# Reading a nanobody interface against a Stenotrophomonas DUF4189 protein

The target is a DUF4189 domain-containing protein from Stenotrophomonas.

Target sequence: MPPRQTGRWHSRYGAIAQSKSTALAGASAGRESAEEALAEALEKCSAEGAKDCEALLTYSNQCAAWVVPKVEGPGYRWGVAAGKTIRQAKKNAEGRCKDPKGGKCEVFYSACSEPFFEKF

Starting nanobody, numbered sequentially along the chain: QVQLVESGGGLVQPGGSLRLSCAASGSTFSYKLRGWYRQAPGKQRELVAHIARGGTPIYADSVKGRFTISRDNAKNTVYLQMNSLKPEDTAVYYCNERPPFYASSSGSTSSAYESWGQGTQVTVSS

Co-folded model of the target and the binder:
């Protein structure tokens, strides 16, 4: 017989949204559902009047990071990614980021949405 | 340490114009918003305009069409051209630099950072 459960894990959700036209952004972490996480990220993104907010990332039970190049220029690219740990999320995001001068990207945002353990 | 210095405020008649400048010294992050907030006596501080590097400006509804924000990246300076000024534009105008980002209270950031200037008075009076 399997051991009696003394608790259970509850998933936690996060999201990142951005307006490409204004560069305004919003994020959420630690929410109880994917829908709640996305809605909050979009609300935060649009809070100052951005009209074109869209999801960049939704994730659960993980961490997320958003890294940006230090300079604007041809060929630049932001990096947004999830990972099991904050270090892994940052590393994954850095791998997707391109600085036109070849330099290091810098962390703009990071957060974790870790599951919650409910004891019975 | 970033220092933001405003200039260009003053007294002007209704319908007049002023140009505010916000120069930054010290290290700044290229993706932060630079912009202007204002606070009139007895009122809360409100957004006037801001702009990310390479982004479309955002304006408060009350100033659209009258105010224009612009950047001179070589001088690390942001300008606010204020035309058709009204008595209700009277306030202390503050330069601000902040990440273009809002997050929930349950999230965390590793690099969020905000700077404010000391303010410059704009008075629109006949």
């Amino acid at each position: 017989m399997p051991p009696r459960q003394t608790g259970r894990w509850h998933s936690r959700y996060g999201a990142i949204a951005q307006s490409k036209s204004t560069a305004l952004a919003g994020a959420s972490a630690g929410r109880e559902s994917a829908e709640e996480a996305l809605a909050e990220a979009l609300e935060k993104c649009s809070a100052e009047g951005a009209k074109d907010c869209e999801a960049l990332l939704t994730y659960s039970n993980q961490c997320a990071a958003w890294v940006v190049p230090k300079v604007e220029g041809p060929g630049y690219r932001w990096g947004v990614a999830a990972g099991k740990t904050i270090r892994q999320a940052k590393k994954n995001a850095e791998g997707r980021c391109k600085d036109p001068k070849g330099g290091k990207c810098e962390v703009f945002y990071s957060a974790c949405s870790e599951p919650f353990f409910e004891k019975f | 340490q970033v220092q933001l210095v405003e200039s260009g405020g003053g007294l002007v008649q209704p319908g007049g114009s002023l140009r505010l400048s916000c120069a930054a010294s010290g290290s700044t992050f290229s993706y932060k918003l630079r912009g202007w907030y204002r606070q009139a006596p007895g009122k809360q501080r409100e957004l006037v305009a801001h702009i990310a590097r390479g982004g479309t400006p955002i304006y408060a509804d009350s100033v659209k069409g009258r105010f224009t924000i612009s950047r001179d990246n070589a001088k690390n300076t942001v300008y606010l051209q204020m035309n058709s000024l009204k008595p209700e534009d009277t306030a202390v105008y503050y330069c601000n630099e902040r990440p273009p980002f809002y997050a929930s209270s349950s999230g965390s950031t590793s690099s969020a950072y905000e700077s404010w200037g000391q303010g410059t008075q704009v008075t629109v009076s006949s």

The structures and the outcomes below are all computed: each effect is a structure prediction model's score for the interface, and no experiment has confirmed any of them.

## Step 1

The changes were phenylalanine 29 to tyrosine, in CDR1, and arginine 53 to glutamate, in CDR2. Phe29 had no steady contact with the target, while Arg53 lay against the target's Glu72.

Predicted affinity was essentially unchanged, so the working design stayed as it was. Tyr29 now touched and hydrogen-bonded to the target's Glu106. Glu53 stayed beside Glu72, where two negative charges probably sat poorly together, perhaps offsetting the gain at 29.

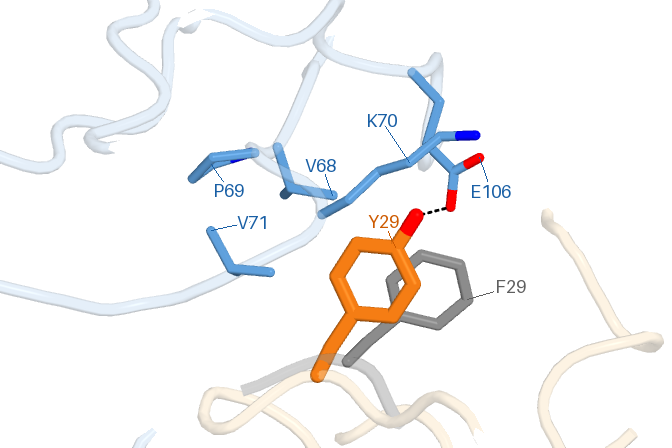
Phenylalanine 29 to tyrosine, with the old side chain gray, the new one orange, and target residues including Glu106 and Val68 blue. The close-ups each come from a single predicted structure, whose polar contacts are dashed; the discussion ignores those that don't recur across predictions.

## Step 2

Arginine 53 came up again, this time to glutamine, together with alanine 103 to proline in CDR3. Arg53 rested on the target's Glu72, and Ala103 on its Tyr109.

By the score, the pair was neither superior nor inferior to the working design, which was kept. Gln53 still met Glu72 and hydrogen-bonded to it, as an uncharged polar side chain can. Pro103 had no steady contact, and nearby Tyr102 lost its backbone hydrogen bonds with the target's Ala25 and Ala27. The contacts don't explain why those losses cost nothing.

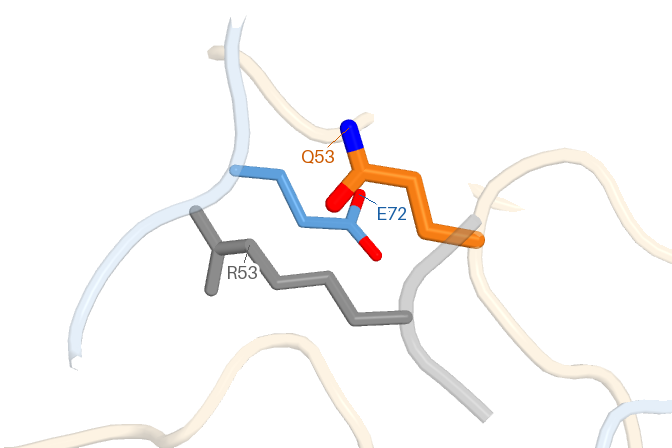
Arginine 53 to glutamine, beside the target's Glu72.

## Step 3

Two CDR3 changes came together: serine 104 to lysine and serine 110 to phenylalanine. Ser104 shared backbone hydrogen bonds with the target's Ala27, and its side chain bonded to the backbone of Ala29. Ser110 only grazed the target's Val107.

The model rated this variant about as likely to bind as before, and it was not carried forward. Lys104 lost those bonds and came only loosely near the target's Lys44, a like charge that probably offered little. Phe110 made only slight contact with the target's Phe108.

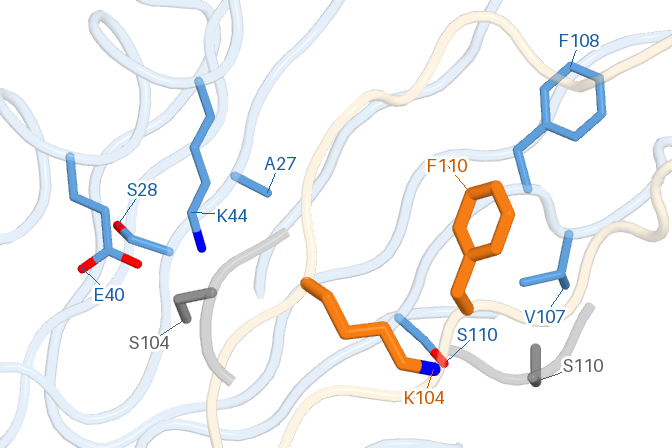
Serine 104 to lysine and serine 110 to phenylalanine, with target residues including Lys44, Val107 and Phe108.

## Step 4

In CDR1, phenylalanine 29 became glycine and serine 30 became aspartate. Phe29 had no steady target contact, and Ser30 lightly touched the target's Pro69, Lys70 and Val71.

Predicted binding was no tighter and no weaker, so the working design held. Gly29 just reached Lys70, while Asp30 settled against the target's Glu72. Both of those side chains are acidic, so that new contact was probably of little help.

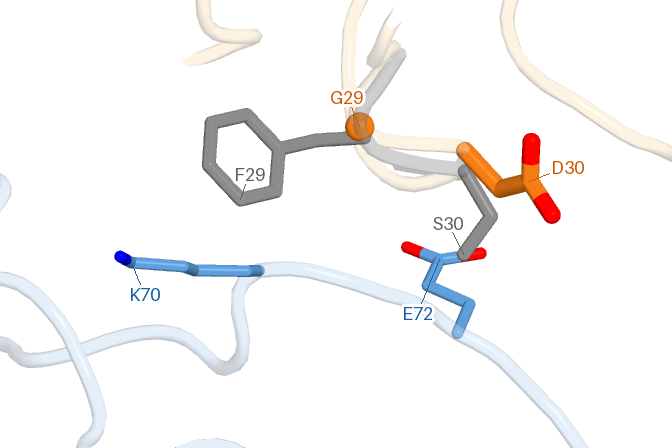
Phenylalanine 29 to glycine and serine 30 to aspartate, near the target's Lys70 and Glu72.

## Step 5

The changes were tyrosine 31 to phenylalanine, in CDR1, and arginine 53 to serine, in CDR2. Tyr31 lay on the target's Val68, and Arg53 on its Glu72.

Predicted affinity was higher, and both changes entered the working design. Phe31 kept its place on Val68, where a ring without a hydroxyl probably suits a nonpolar neighbor. Ser53 made only light contact with the target's Ala23 and Glu72. Elsewhere, His50 now hydrogen-bonded to the backbone of the target's Glu48, and Ile58 reached Gly49. Nothing here separates the two changes.

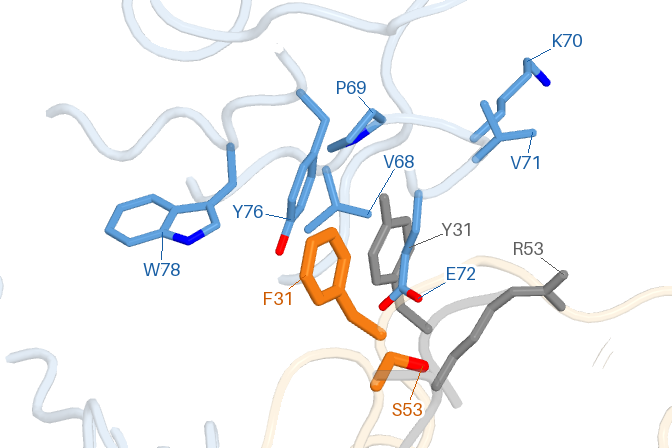
Tyrosine 31 to phenylalanine and arginine 53 to serine, with target residues including Val68, Glu72 and Trp78.

## Step 6

One CDR3 change was made alone: phenylalanine 101 to glycine. Phe101 was in contact with six target residues: Ala25, Gly26, Ala27, Trp66, Phe108 and Tyr109.

The variant was far inferior by the score and was dropped. Gly101 merely brushed Ala25 and Gly26, and the hydrogen bond from His50 disappeared. The likely cause is the loss of a large aromatic side chain from a mostly nonpolar site.

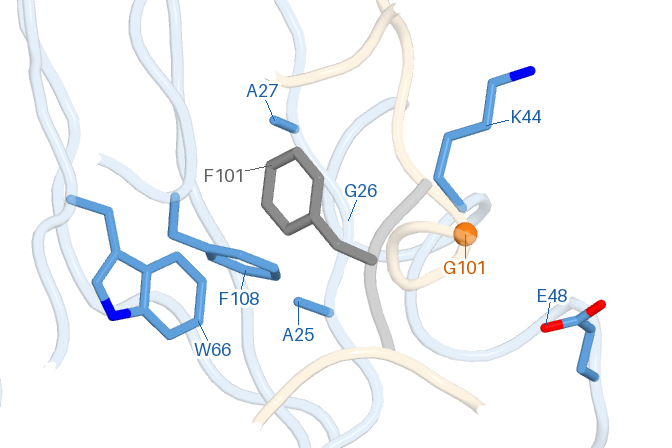
Phenylalanine 101 to glycine, with target residues including Ala25, Ala27, Trp66 and Phe108.

## Step 7

Next door in CDR3, proline 100 became tyrosine. Pro100 sat on the target's Leu24 and shared a backbone hydrogen bond with Ala25.

The model predicted weaker binding, and the working design kept its proline. Tyr100 held the backbone bond and met the target's Ala23 and Phe108, but no longer Leu24. His50 lost its hydrogen bond, and Tyr102 its contact with the target's Lys44. The bulkier side chain probably disturbed its surroundings more than its new contacts repaid.

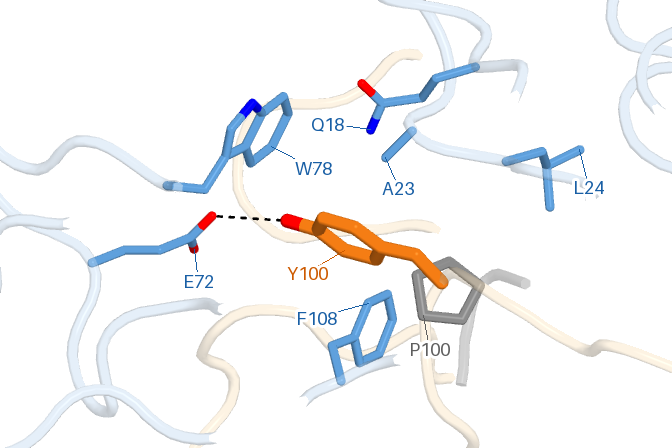
Proline 100 to tyrosine, with target residues including Ala23, Leu24 and Phe108.

## Step 8

In CDR2, isoleucine 58 was cut back to alanine. Ile58 touched the target's Thr22, Leu24 and Gly49.

This version was less likely to bind, by the model, and isoleucine stayed. Ala58 had no steady contact with the target, and the His50 hydrogen bond was lost too. Alanine is probably just too small to fill the space.

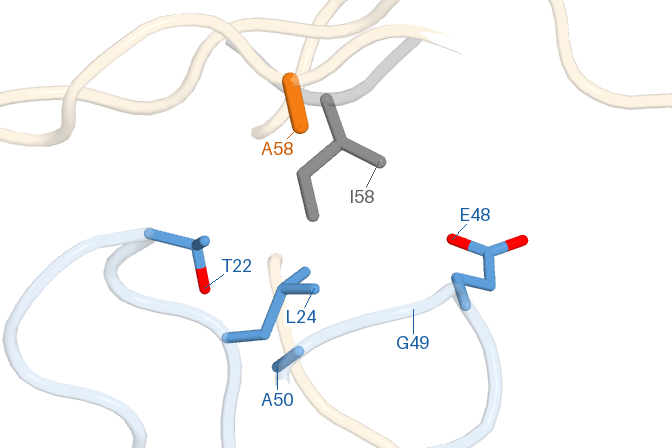
Isoleucine 58 to alanine, with target residues including Thr22, Leu24 and Gly49.

## Step 9

Leucine 33, in CDR1, became histidine. Leu33 rested on the target's Leu24.

Predicted affinity was much lower, so the change was discarded. His33 still touched Leu24 and even gained a hydrogen bond to the backbone of the target's Thr22, while His50 lost its bond and Ile58 its contact with Gly49. A polar ring is probably a poorer partner for Leu24, though the contacts don't fully account for so large a drop.

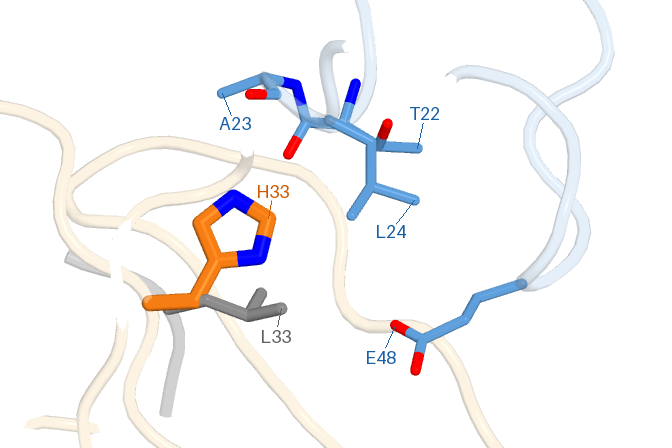
Leucine 33 to histidine, with target residues including Thr22 and Leu24.

## Step 10

Phenylalanine 31 went back to tyrosine, paired with threonine 109 to serine in CDR3. Phe31 lay on the target's Val68, and the binder's Thr109 on the target's Tyr109.

The pair was inferior by the score, and the working design was unchanged. Tyr31 touched both Val68 and Phe108 of the target, whereas Ser109 only skimmed Tyr109 and Ser110. Serine's smaller size may have cost contact, but the two effects can't be told apart.

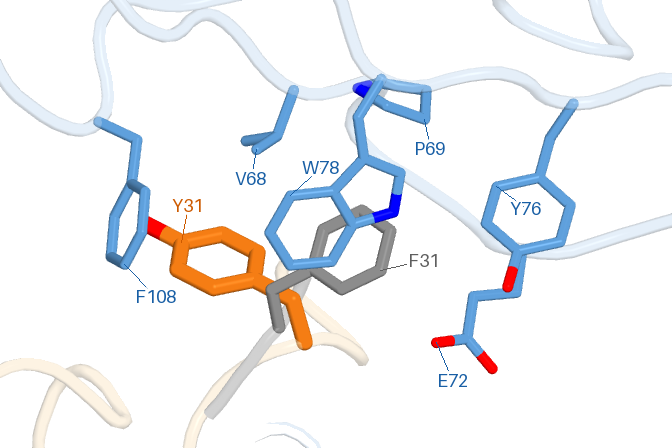
Phenylalanine 31 to tyrosine, with target residues including Val68, Trp78 and Phe108.

## Step 11

In CDR1, serine 30 became arginine. Ser30's side chain hydrogen-bonded to the backbone of the target's Pro69.

Weaker binding was predicted, and serine was retained. Arg30 lost that bond and made only passing contact with the target's Lys70 and Val71. Its positive charge was probably unwelcome beside Lys70.

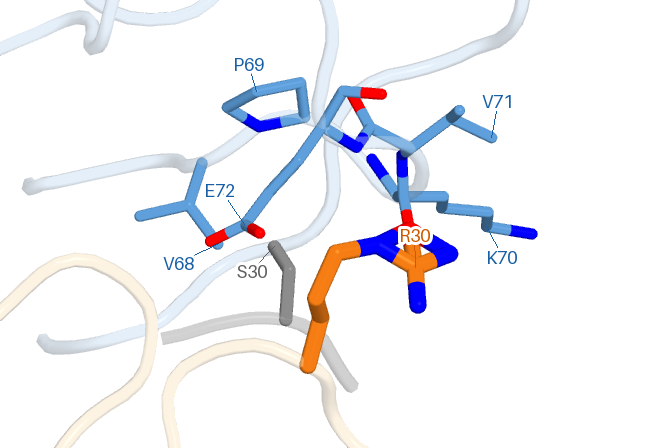
Serine 30 to arginine, with target residues including Pro69, Lys70 and Val71.

## Step 12

Serine 104, in CDR3, became leucine. In the working design, Ser104 lightly touched the target's Ala27, Arg31, Glu40 and Lys44.

The model considered the result less likely to bind, and serine stayed. Leu104 touched only Ala27, and lightly. Contacts also vanished at His50, Ile58 and Pro99, although Ser30 gained hydrogen bonds. A nonpolar side chain was probably a poor match for charged neighbors.

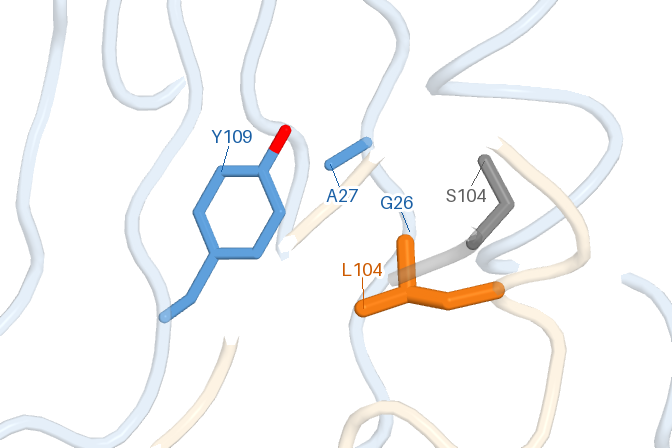
Serine 104 to leucine, near the target's Gly26, Ala27 and Tyr109.

## Step 13

Two CDR2 positions became aspartate: serine 53 and glycine 55. Ser53 loosely touched the target's Ala23 and Glu72, and Gly55 its Ser21, Thr22 and Ala23.

Predicted affinity was lower, and neither change was kept. Asp53 lay against Glu72, a pairing of like charges that probably hurt. Asp55 retained only a slight touch on Ser21. The separate cost of each remains unknown.

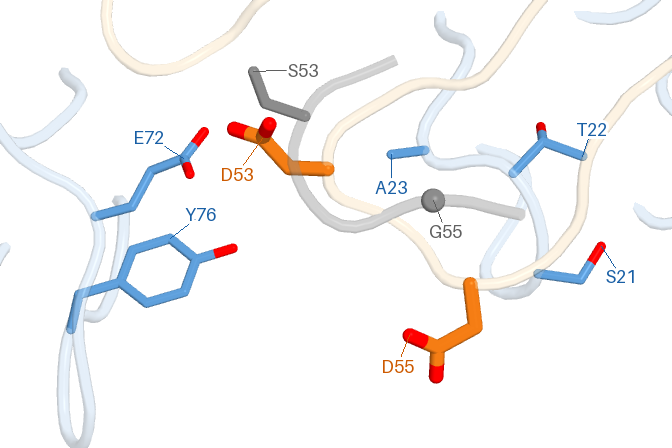
Serine 53 and glycine 55 to aspartate, with target residues including Ser21, Ala23 and Glu72.

## Step 14

Two CDR3 serines changed together: serine 105 to aspartate and serine 111 to arginine. Neither had a steady contact with the target.

Tighter binding was predicted, and both changes joined the working design. Yet neither new residue showed a steady target contact in this model, so the contacts leave the improvement unexplained.

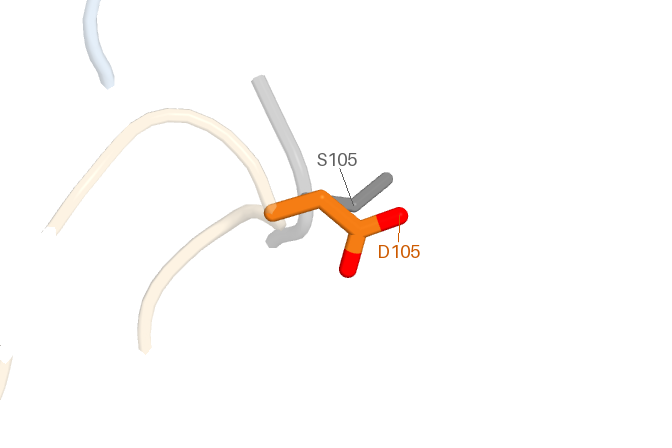
Serine 105 to aspartate, with no target residue close enough to be drawn.

## Step 15

Serine 110, in CDR3, became isoleucine. Ser110 only grazed the target's Phe108.

The change was superior by the score and was carried forward. Ile110 settled firmly on Phe108, and Ser53 came to rest on Glu72, while Phe101 let go of Gly26. A larger nonpolar side chain probably suits the aromatic Phe108 better than serine does.

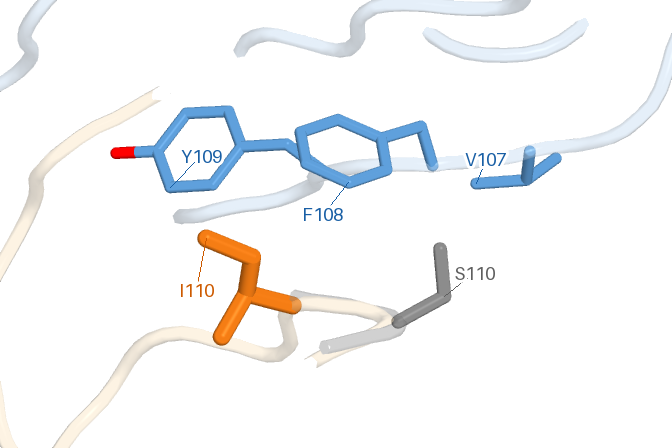
Serine 110 to isoleucine, near the target's Val107, Phe108 and Tyr109.

## Step 16

Threonine 56 to serine, in CDR2, was combined with phenylalanine 101 to glycine. Thr56 hydrogen-bonded to the target's Ser21 through both its backbone and its side chain. Phe101 touched Ala25, Ala27, Trp66, Phe108 and Tyr109.

Binding was predicted to be much weaker, and the working design stood. Ser56 kept both bonds, but Gly101 just grazed Ala25 and Phe108. The lost aromatic surface is again the likely cause, in line with step 6.

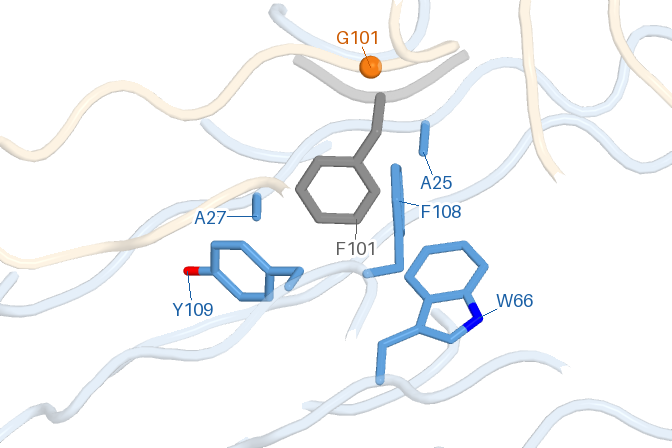
Phenylalanine 101 to glycine, with target residues including Ala25, Trp66, Phe108 and Tyr109.

## The final design

The overall best is the working design left by step 15, carrying phenylalanine 31, serine 53, aspartate 105, isoleucine 110 and arginine 111. Its predicted affinity is far higher than the starting design's.

Final nanobody: QVQLVESGGGLVQPGGSLRLSCAASGSTFSFKLRGWYRQAPGKQRELVAHIASGGTPIYADSVKGRFTISRDNAKNTVYLQMNSLKPEDTAVYYCNERPPFYASDSGSTIRAYESWGQGTQVTVSS

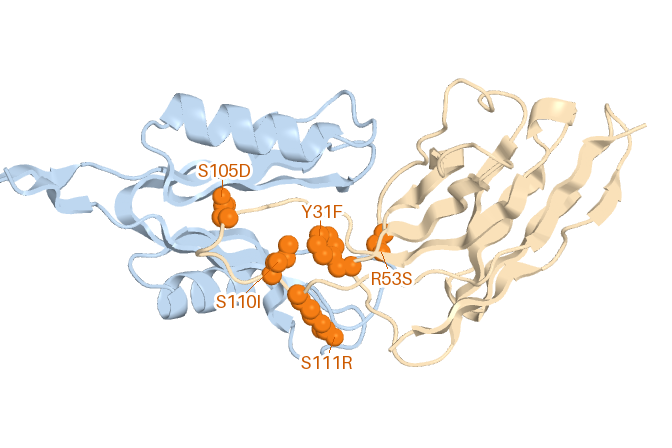
The whole final complex, with the target pale blue, the binder pale orange, and the side chains that differ from the start as orange spheres.

## What this target wants from a binder

The predictions favor a nonpolar core. Position 101 needs a large aromatic: glycine was far worse there both times, once as the only change. Leucine at 33, isoleucine at 58 and proline at 100 each beat the single replacement tried. At 110, isoleucine outscored serine, while phenylalanine, tested only alongside lysine 104, brought no gain. Phenylalanine at 31 looks preferable to tyrosine, but both comparisons included a second change.

Around that core, small polar residues do well. Serine at 30 and 104 outscored arginine and leucine respectively. Position 53 tolerated several side chains, but an acid there faces the target's Glu72 and is best avoided.

Aspartate 105 and arginine 111 helped as a pair. In the final model they form salt bridges with the target's Arg31 and Glu106, which suggests that opposite charges at the rim are worth having, though neither was tested alone.